# Substitutions in an antibody Fv directed at a DUF6900 domain-containing protein

The target is a bacterial DUF6900 domain-containing protein.

Target sequence: MTNHITQTQKDQILAQIAKEDLHLETLETRKSDSLDFHDCAVWCIKSALEAAYEAGQQSTTKGDK

Starting Fv, numbered sequentially along each chain: VH: EVQLVQSGAEVKKPGASVKVSCKASGYASISRVYHWVRQAPGQGLEWIGGILMKSGNTKYRQKFQGRVTMTADTSTSTVYMELSSLRSEDTAVYYCARASYIASEYRWVAPLTVWGQGTLVTVSS VL: DVQVTQSPSSLSASVGDRVTITCRSSQSVYEYYGYSMLSWYLHKPGKAPQLLIYEASRRYSGVPDRFSGSGSGTDFTLTISSLQPEDFATYYCMQSDYTLRTFGQGTKVEIK

Predicted structure:
């Protein structure tokens, strides 16, 4: 089996991708529609999804060699 | 913790070369463009160039063409900038930064979202 | 080469003041799907630059709403609606196209 990152590490990576590519402060609910709902351009969404996919591939190959 | 970690300060004589490293830690992204930006004392920010880590493709400001070489090592998630034929006016803090991710066209025009801590390069006679 | 000029080069202001910084490019700034590739950065001594505004008018993550950007073509503006003590810094605009990126010369904002 490949190396697995911790849930904390995964959450940090996903939060960073959201910050860099979706320009979101947090992926946690702030229990307010005005804080939790966002307009995102499709090119930003694609960027974030591709970045997350790449990060997932890297985490499963880390330490294999 | 996600960050770009740069190599330490350098002191060089005129005519020498310097090579600064920038390692992506916590979250490495090989499909992003990594840029180098410098600030000389009392001056503003100056873009030097960028490299797409995955391919090694580079773009340089014309002023630095012929003196700068950028390289990448995807296995260590590290980009490098080498500046040759150093002059006193090359004394500056050198920053690496990476851009927002997107395939193809946007990656080369995207804003600079994560920055390294800076590396002071001093060129003194 | 694209030249980018900011105005003013420096200013002094009090907490609570409205501050306006302009950025002029010698050529029309590249547009991606109609959004100008013009960004604004904040730089404090001893720290790395921080992205404030991208695509001329969009605030980056965590940037207070007192910061706003506007403009198109060759003329762009950063506005700080009510200056705070932590806002003293040097501000840079940057134009981006596929061949190069150009920073303005910077605008130093000092608190009176």
């Amino acid at each position: 089996m490949t190396n697995h990152i911790t849930q904390t590490q995964k959450d940090q990576i996903l939060a960073q991708i959201a910050k860099e590519d979706l320009h979101l402060e947090t992926l946690e609910t702030r229990k307010s529609d005005s804080l939790d709902f966002h307009d995102c351009a499709v090119w930003c969404i694609k960027s974030a999804l591709e970045a997350a996919y790449e990060a997932g591939q890297q985490s499963t190959t880390k330490g294999d060699k | 913790e996600v960050q770009l970690v740069q190599s330490g300060a350098e002191v060089k004589k005129p005519g020498a070369s310097v090579k600064v490293s920038c390692k992506a830690s916590g979250y490495a992204s090989i499909s992003r463009v990594y840029h180098w930006v410098r600030q000389a004392p009392g001056q503003g920010l100056e873009w030097i160039g960028g490299i797409l880590m995955k391919s090694g493709n580079t773009k340089y400001r014309q002023k630095f063409q012929g003196r700068v070489t950028m390289t990448a090592d995807t296995s260590t998630s590290t980009v490098y900038m080498e500046l040759s034929s150093l002059r006193s006016e090359d004394t500056a803090v050198y920053y690496c930064a990476r851009a927002s991710y997107i395939a193809s066209e946007y990656r080369w025009v995207a804003p600079l979202t994560v920055w390294g801590q800076g590396t002071l390069v001093t060129v003194s006679s | 080469d694209v030249q980018v000029t900011q105005s003013p080069s420096s200013l002094s202001a009090s907490v609570g003041d409205r501050v306006t910084i302009t950025c002029r490019s010698s050529q029309s700034v590249y547009e991606y799907y109609g959004y100008s590739m013009l960004s604004w950065y904040l730089h404090k001594p001893g720290k790395a630059p921080q992205l404030l505004i991208y695509e001329a008018s969009r605030r980056y993550s965590g940037v207070p709403d007192r910061f706003s950007g506007s403009g198109s073509g060759t003329d762009f503006t950063l506005t700080i609606s009510s200056l705070q003590p932590e806002d003293f810094a040097t501000y840079y605009c940057m134009q981006s196209d596929y061949t190069l990126r150009t920073f303005g010369q910077g605008t130093k904002v000092e608190i009176k």

All structures and outcomes here are computed predictions, not measurements, and real binding may differ.

## Light-chain E55G

The predicted outcome of light-chain E55G is no real change in binding. This CDR-L2 glutamate only grazes target W43, and glycine makes no lasting contact, suggesting that the side chain contributes little. The starting design is retained.

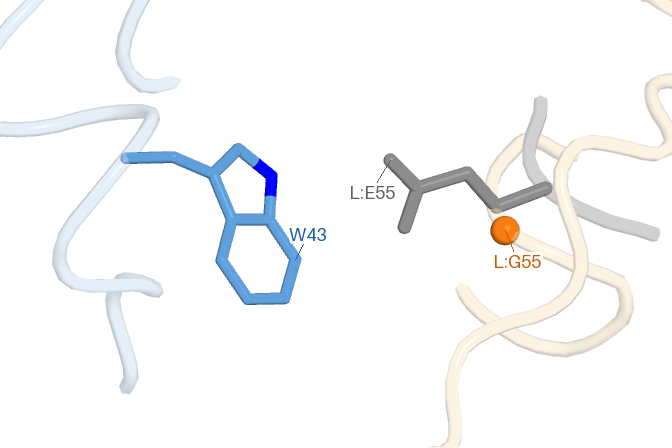
Light-chain E55G is shown near target W43, with the old side chain in gray, the new residue in orange and the target in blue. Dashes in these pictures mark polar contacts in a single prediction; some don't hold up in repeat predictions, and the text doesn't count them.

## Heavy-chain Y101H and light-chain L100Q

Against the starting design, the mutant with heavy-chain Y101H and light-chain L100Q wins on predicted affinity. In CDR-H3, tyrosine rests against target S47 and hydrogen-bonds to D21 through its own backbone. Histidine bonds to the backbone of target D21 and fits against D21, C44 and S47. Light-chain position 100 has no stable contact either way, so the smaller polar ring is a plausible but unproven cause. Both substitutions are carried forward.

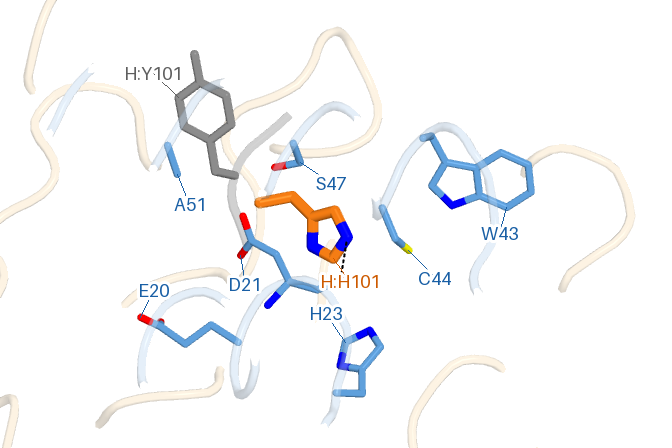
Heavy-chain Y101H is shown with target E20, D21, H23, W43, C44, S47 and A51.

## Heavy-chain A99Q

The verdict on heavy-chain A99Q is improved predicted binding. Both residues merely brush target E20, so the effect is probably indirect, perhaps through the shape of CDR-H3. Heavy-chain I30, I102 and E105 gain contacts with target E54, S47 and K46, respectively, although others lapse, including the hydrogen bond from heavy-chain S29 to target E54. A99Q is kept.

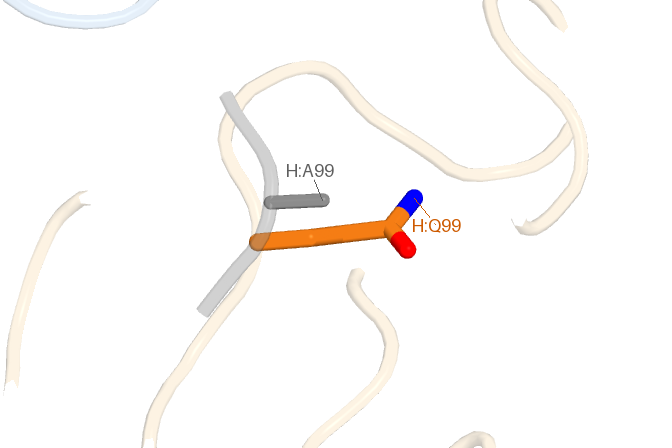
Heavy-chain A99Q is shown with no target residue near enough to draw.

## Heavy-chain S31M and light-chain S61Y

The modelled outcome of heavy-chain S31M with light-chain S61Y is a large loss of binding relative to the best design so far. In CDR-H1, methionine lacks the hydroxyl that bonds to target E54 and uses its backbone instead. In CDR-L2, tyrosine extends serine's contact with target K19 to H23 and E25. Heavy-chain I30, Y106 and T113 lose contacts, suggesting that the added bulk shifts the interface. Neither substitution is kept.

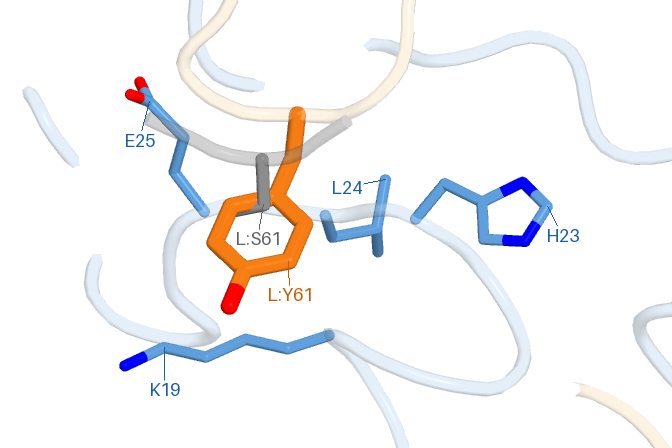
Light-chain S61Y is shown with target K19, H23, L24 and E25.

## Heavy-chain T113E

Against the best design so far, heavy-chain T113E loses heavily on predicted affinity. The CDR-H3 threonine lies against target E20 and hydrogen-bonds to it. The mutant cannot be placed reliably, but repulsion between the two glutamates is a reasonable inference. Threonine stays.

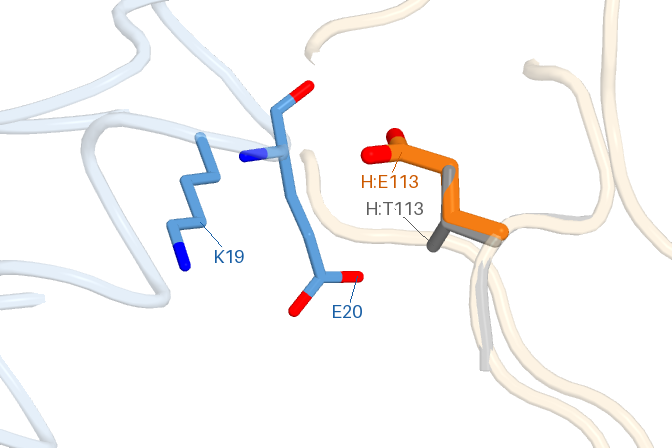
Heavy-chain T113E is overlaid on the earlier design's pose beside target K19 and E20.

## Heavy-chain S100I

The verdict on heavy-chain S100I is sharply reduced predicted binding. Serine sits against target E20, whereas isoleucine meets D21 and S47, and neighbouring heavy-chain H101 loses its bond to the target D21 backbone. A branched hydrophobic group may crowd this acidic site. It is not adopted.

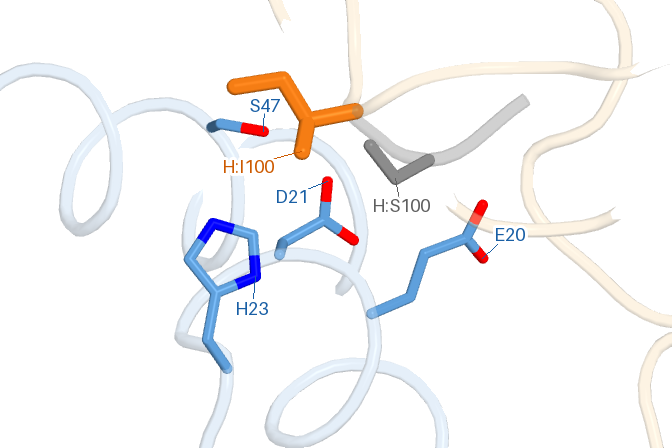
Heavy-chain S100I is shown with target E20, D21, H23 and S47.

## Heavy-chain S100N

The computed outcome of heavy-chain S100N is a large loss of binding. No dependable structure shows what replaces serine's contact with target E20. Because polar asparagine and hydrophobic isoleucine both fare badly, size may be the constraint. Serine remains.

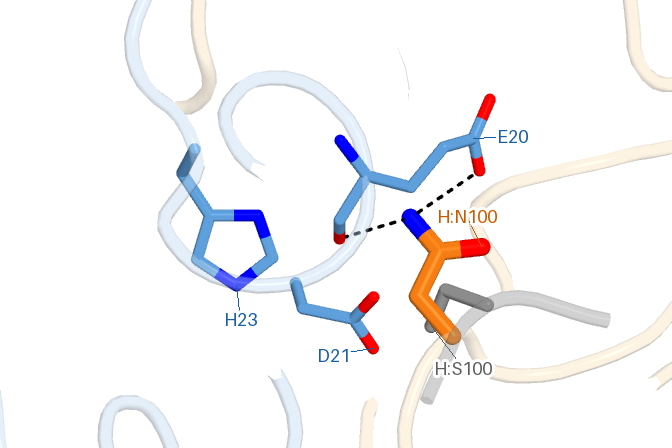
Heavy-chain S100N is shown with target E20, D21 and H23.

## Heavy-chain S31K and Y106W

Against the best design so far, the heavy-chain S31K and Y106W mutant loses on predicted affinity. Lysine replaces serine's side-chain bond to target E54 with a backbone bond and forms no salt bridge. In CDR-H3, tryptophan still touches target W43 but lacks tyrosine's hydrogen bond to it and its contact with C44. Either missing hydroxyl could matter, and the pair is dropped.

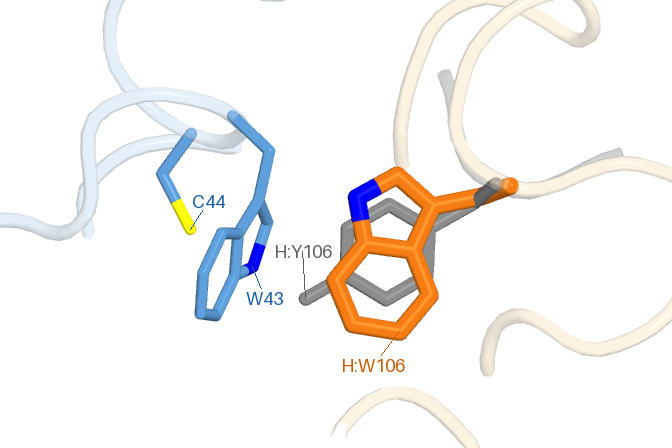
Heavy-chain Y106W is shown with target W43 and C44.

## Heavy-chain Q99G

The verdict on heavy-chain Q99G is reduced predicted binding. Like glutamine, glycine scarcely reaches target E20, but the heavy-chain I30, I102 and E105 contacts that arrived with A99Q disappear. This supports an indirect, loop-shaping role for glutamine, which is retained.

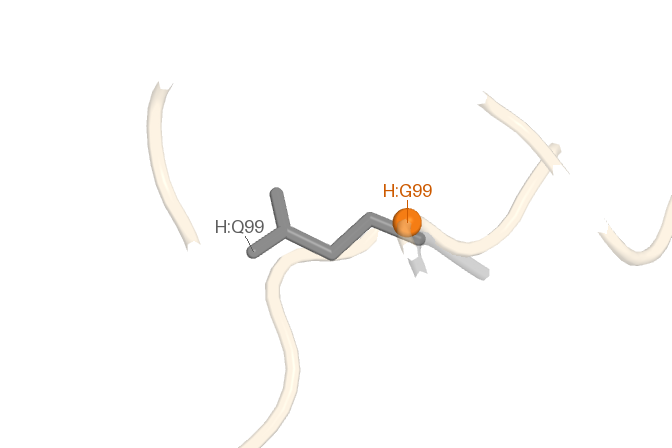
Heavy-chain Q99G is shown with no target residue within drawing range.

## Heavy-chain Y27I and I102R

The expected outcome of heavy-chain Y27I with I102R is a large loss of binding. The CDR-H1 tyrosine covers target I13, Q16 and I17, while the CDR-H3 isoleucine lies against target S47 and E50. Losing an aromatic ring over a partly hydrophobic patch may be costly, but the mutant's placement is uncertain and neither substitution is isolated. Both are discarded.

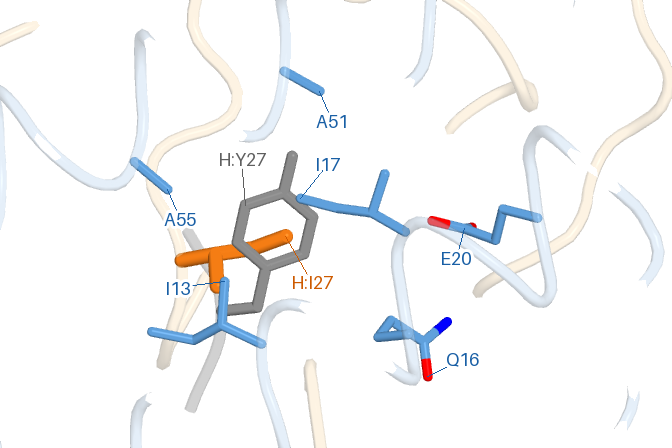
Heavy-chain Y27I is shown with target I13, Q16, I17, E20, A51 and A55.

## Light-chain Y54Q

Against the best design so far, light-chain Y54Q wins on predicted affinity. The framework tyrosine leans on target H23 and hydrogen-bonds to it, whereas glutamine hardly reaches it. Light-chain R58 now contacts that histidine, so removing the ring may allow a better fit with CDR-L2. Y54Q is carried forward.

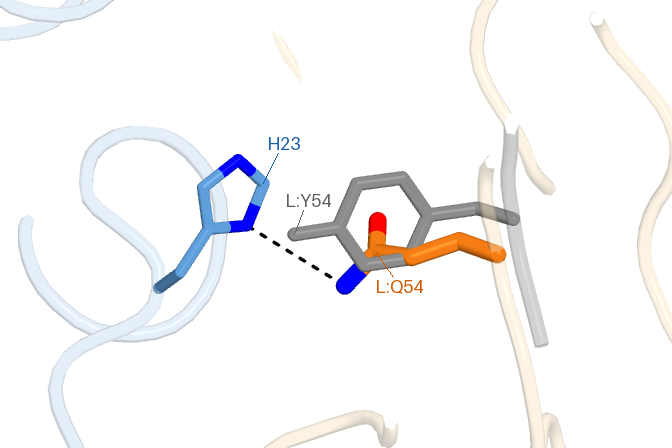
Light-chain Y54Q is shown with target H23.

## Heavy-chain H101R and I102T

The verdict on heavy-chain H101R with I102T is greatly reduced predicted binding. Arginine bonds to target H23 but gives up histidine's hydrogen bonds with D21 and its fit against C44 and S47. Threonine holds on to target S47 but trades isoleucine's packing against E50 and A51 for a hydrogen bond to E50. The new polar contacts apparently do not repay the lost fit, and neither substitution is kept.

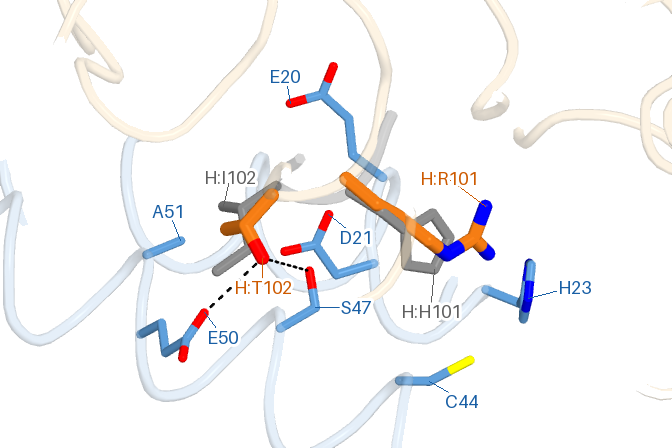
Heavy-chain H101R and I102T are shown with target E20, D21, H23, C44, S47, E50 and A51.

## Heavy-chain S29H and Q99P

The predicted outcome of heavy-chain S29H with Q99P is a large loss of binding. Histidine makes a backbone bond to target E54, which serine only skims, while proline loses glutamine's marginal contact with target E20. The salt bridge from heavy-chain R32 to target D21 also breaks. Proline may distort CDR-H3, though histidine could share responsibility. The pair is rejected.

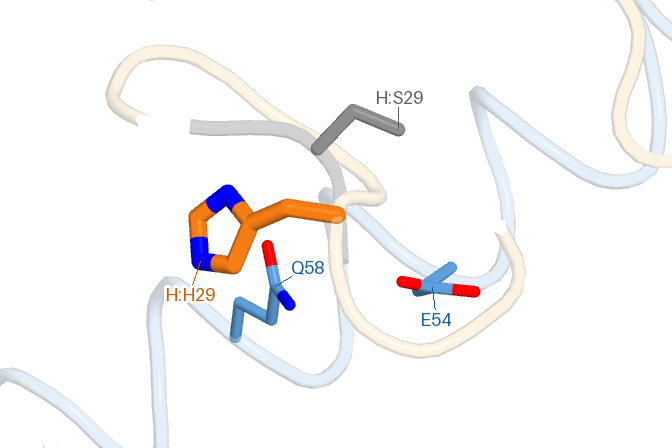
Heavy-chain S29H is shown with target E54 and Q58.

## Heavy-chain R32K and light-chain S61R

Against the best design so far, heavy-chain R32K with light-chain S61R loses by a wide margin on predicted affinity. Lysine preserves the salt bridge to target D21 and adds one to E20. Light-chain R61 keeps serine's contact with target K19 and exchanges E25 for H23. These contacts do not explain the loss. Neither substitution is adopted.

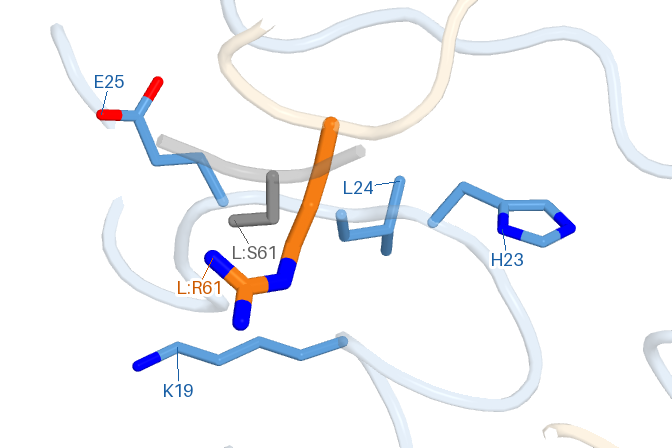
Light-chain S61R is shown with target K19, H23, L24 and E25.

## Heavy-chain S29P

The verdict on heavy-chain S29P is much weaker predicted binding. Serine grazes target E54, and proline grazes E54 and Q58. Heavy-chain G26 and Y27 gain hydrogen bonds, but heavy-chain V2 and Y106 and light-chain Y60 lose contact with target Q16, C44 and K19, respectively. Proline's rigid backbone may reshape CDR-H1 and shift the Fv. Serine is retained.

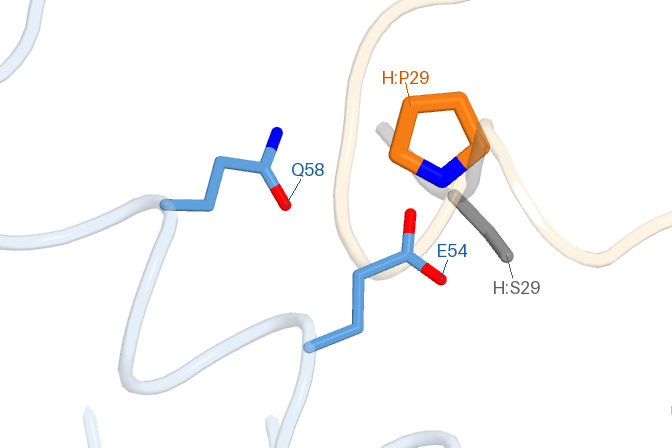
Heavy-chain S29P is shown with target E54 and Q58.

## Heavy-chain S31F and R98V

The computed outcome of heavy-chain S31F with R98V is a large loss of binding. The hydrophobic replacements cannot reproduce serine's hydrogen bond to target E54 or arginine's salt bridge to target E20. Either could account for the result, but the mutant has no reliable modelled placement. Both are discarded.

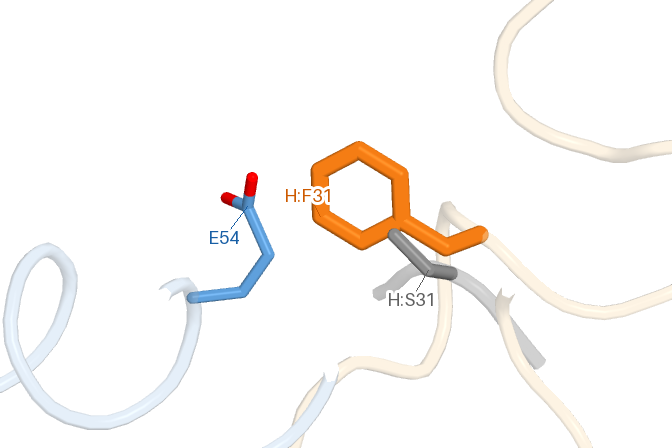
Heavy-chain S31F is shown with target E54.

## The final design and what the target favors

The best design overall combines heavy-chain A99Q and Y101H with light-chain Y54Q and L100Q. It is predicted to bind far better than the starting Fv, with moderate confidence in the modelled interface.

Final sequence: VH: EVQLVQSGAEVKKPGASVKVSCKASGYASISRVYHWVRQAPGQGLEWIGGILMKSGNTKYRQKFQGRVTMTADTSTSTVYMELSSLRSEDTAVYYCARQSHIASEYRWVAPLTVWGQGTLVTVSS VL: DVQVTQSPSSLSASVGDRVTITCRSSQSVYEYYGYSMLSWYLHKPGKAPQLLIQEASRRYSGVPDRFSGSGSGTDFTLTISSLQPEDFATYYCMQSDYTQRTFGQGTKVEIK

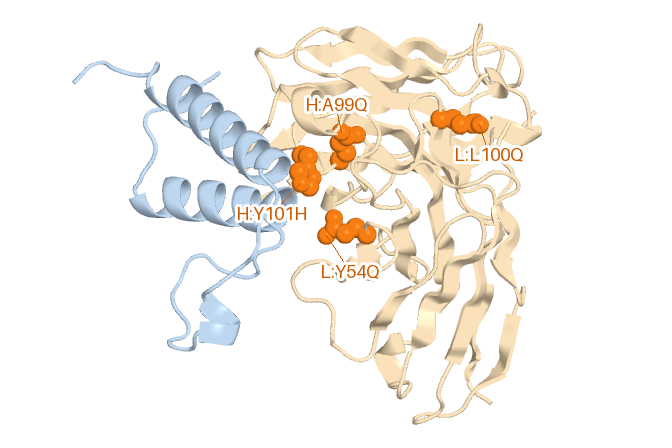
The final complex is shown with the target in pale blue, the binder in pale orange and the substituted side chains as orange spheres.

The predictions favor a heavy chain that meets the target's acidic residues with positive charges and small hydroxyl groups: R98 and T113 at target E20, R32 at target D21, and S31 at target E54. Around these, heavy-chain H101 fits a compact polar ring between target D21, C44 and S47, and heavy-chain I102 supplies aliphatic packing along target S47, E50 and A51. Aromatic rings cover the more hydrophobic surfaces, with heavy-chain Y27 at target I13 and I17, and heavy-chain Y106 and light-chain Y33 at target W43. Glutamine is favored at heavy-chain 99 and light-chain 54 despite little direct contact.

The predictions most clearly disfavor glutamate at heavy-chain 113, larger side chains at heavy-chain 100, glycine at heavy-chain 99 and proline at heavy-chain 29. Bulky residues at heavy-chain 31 and light-chain 61 also look unfavorable, although that evidence comes only from paired substitutions.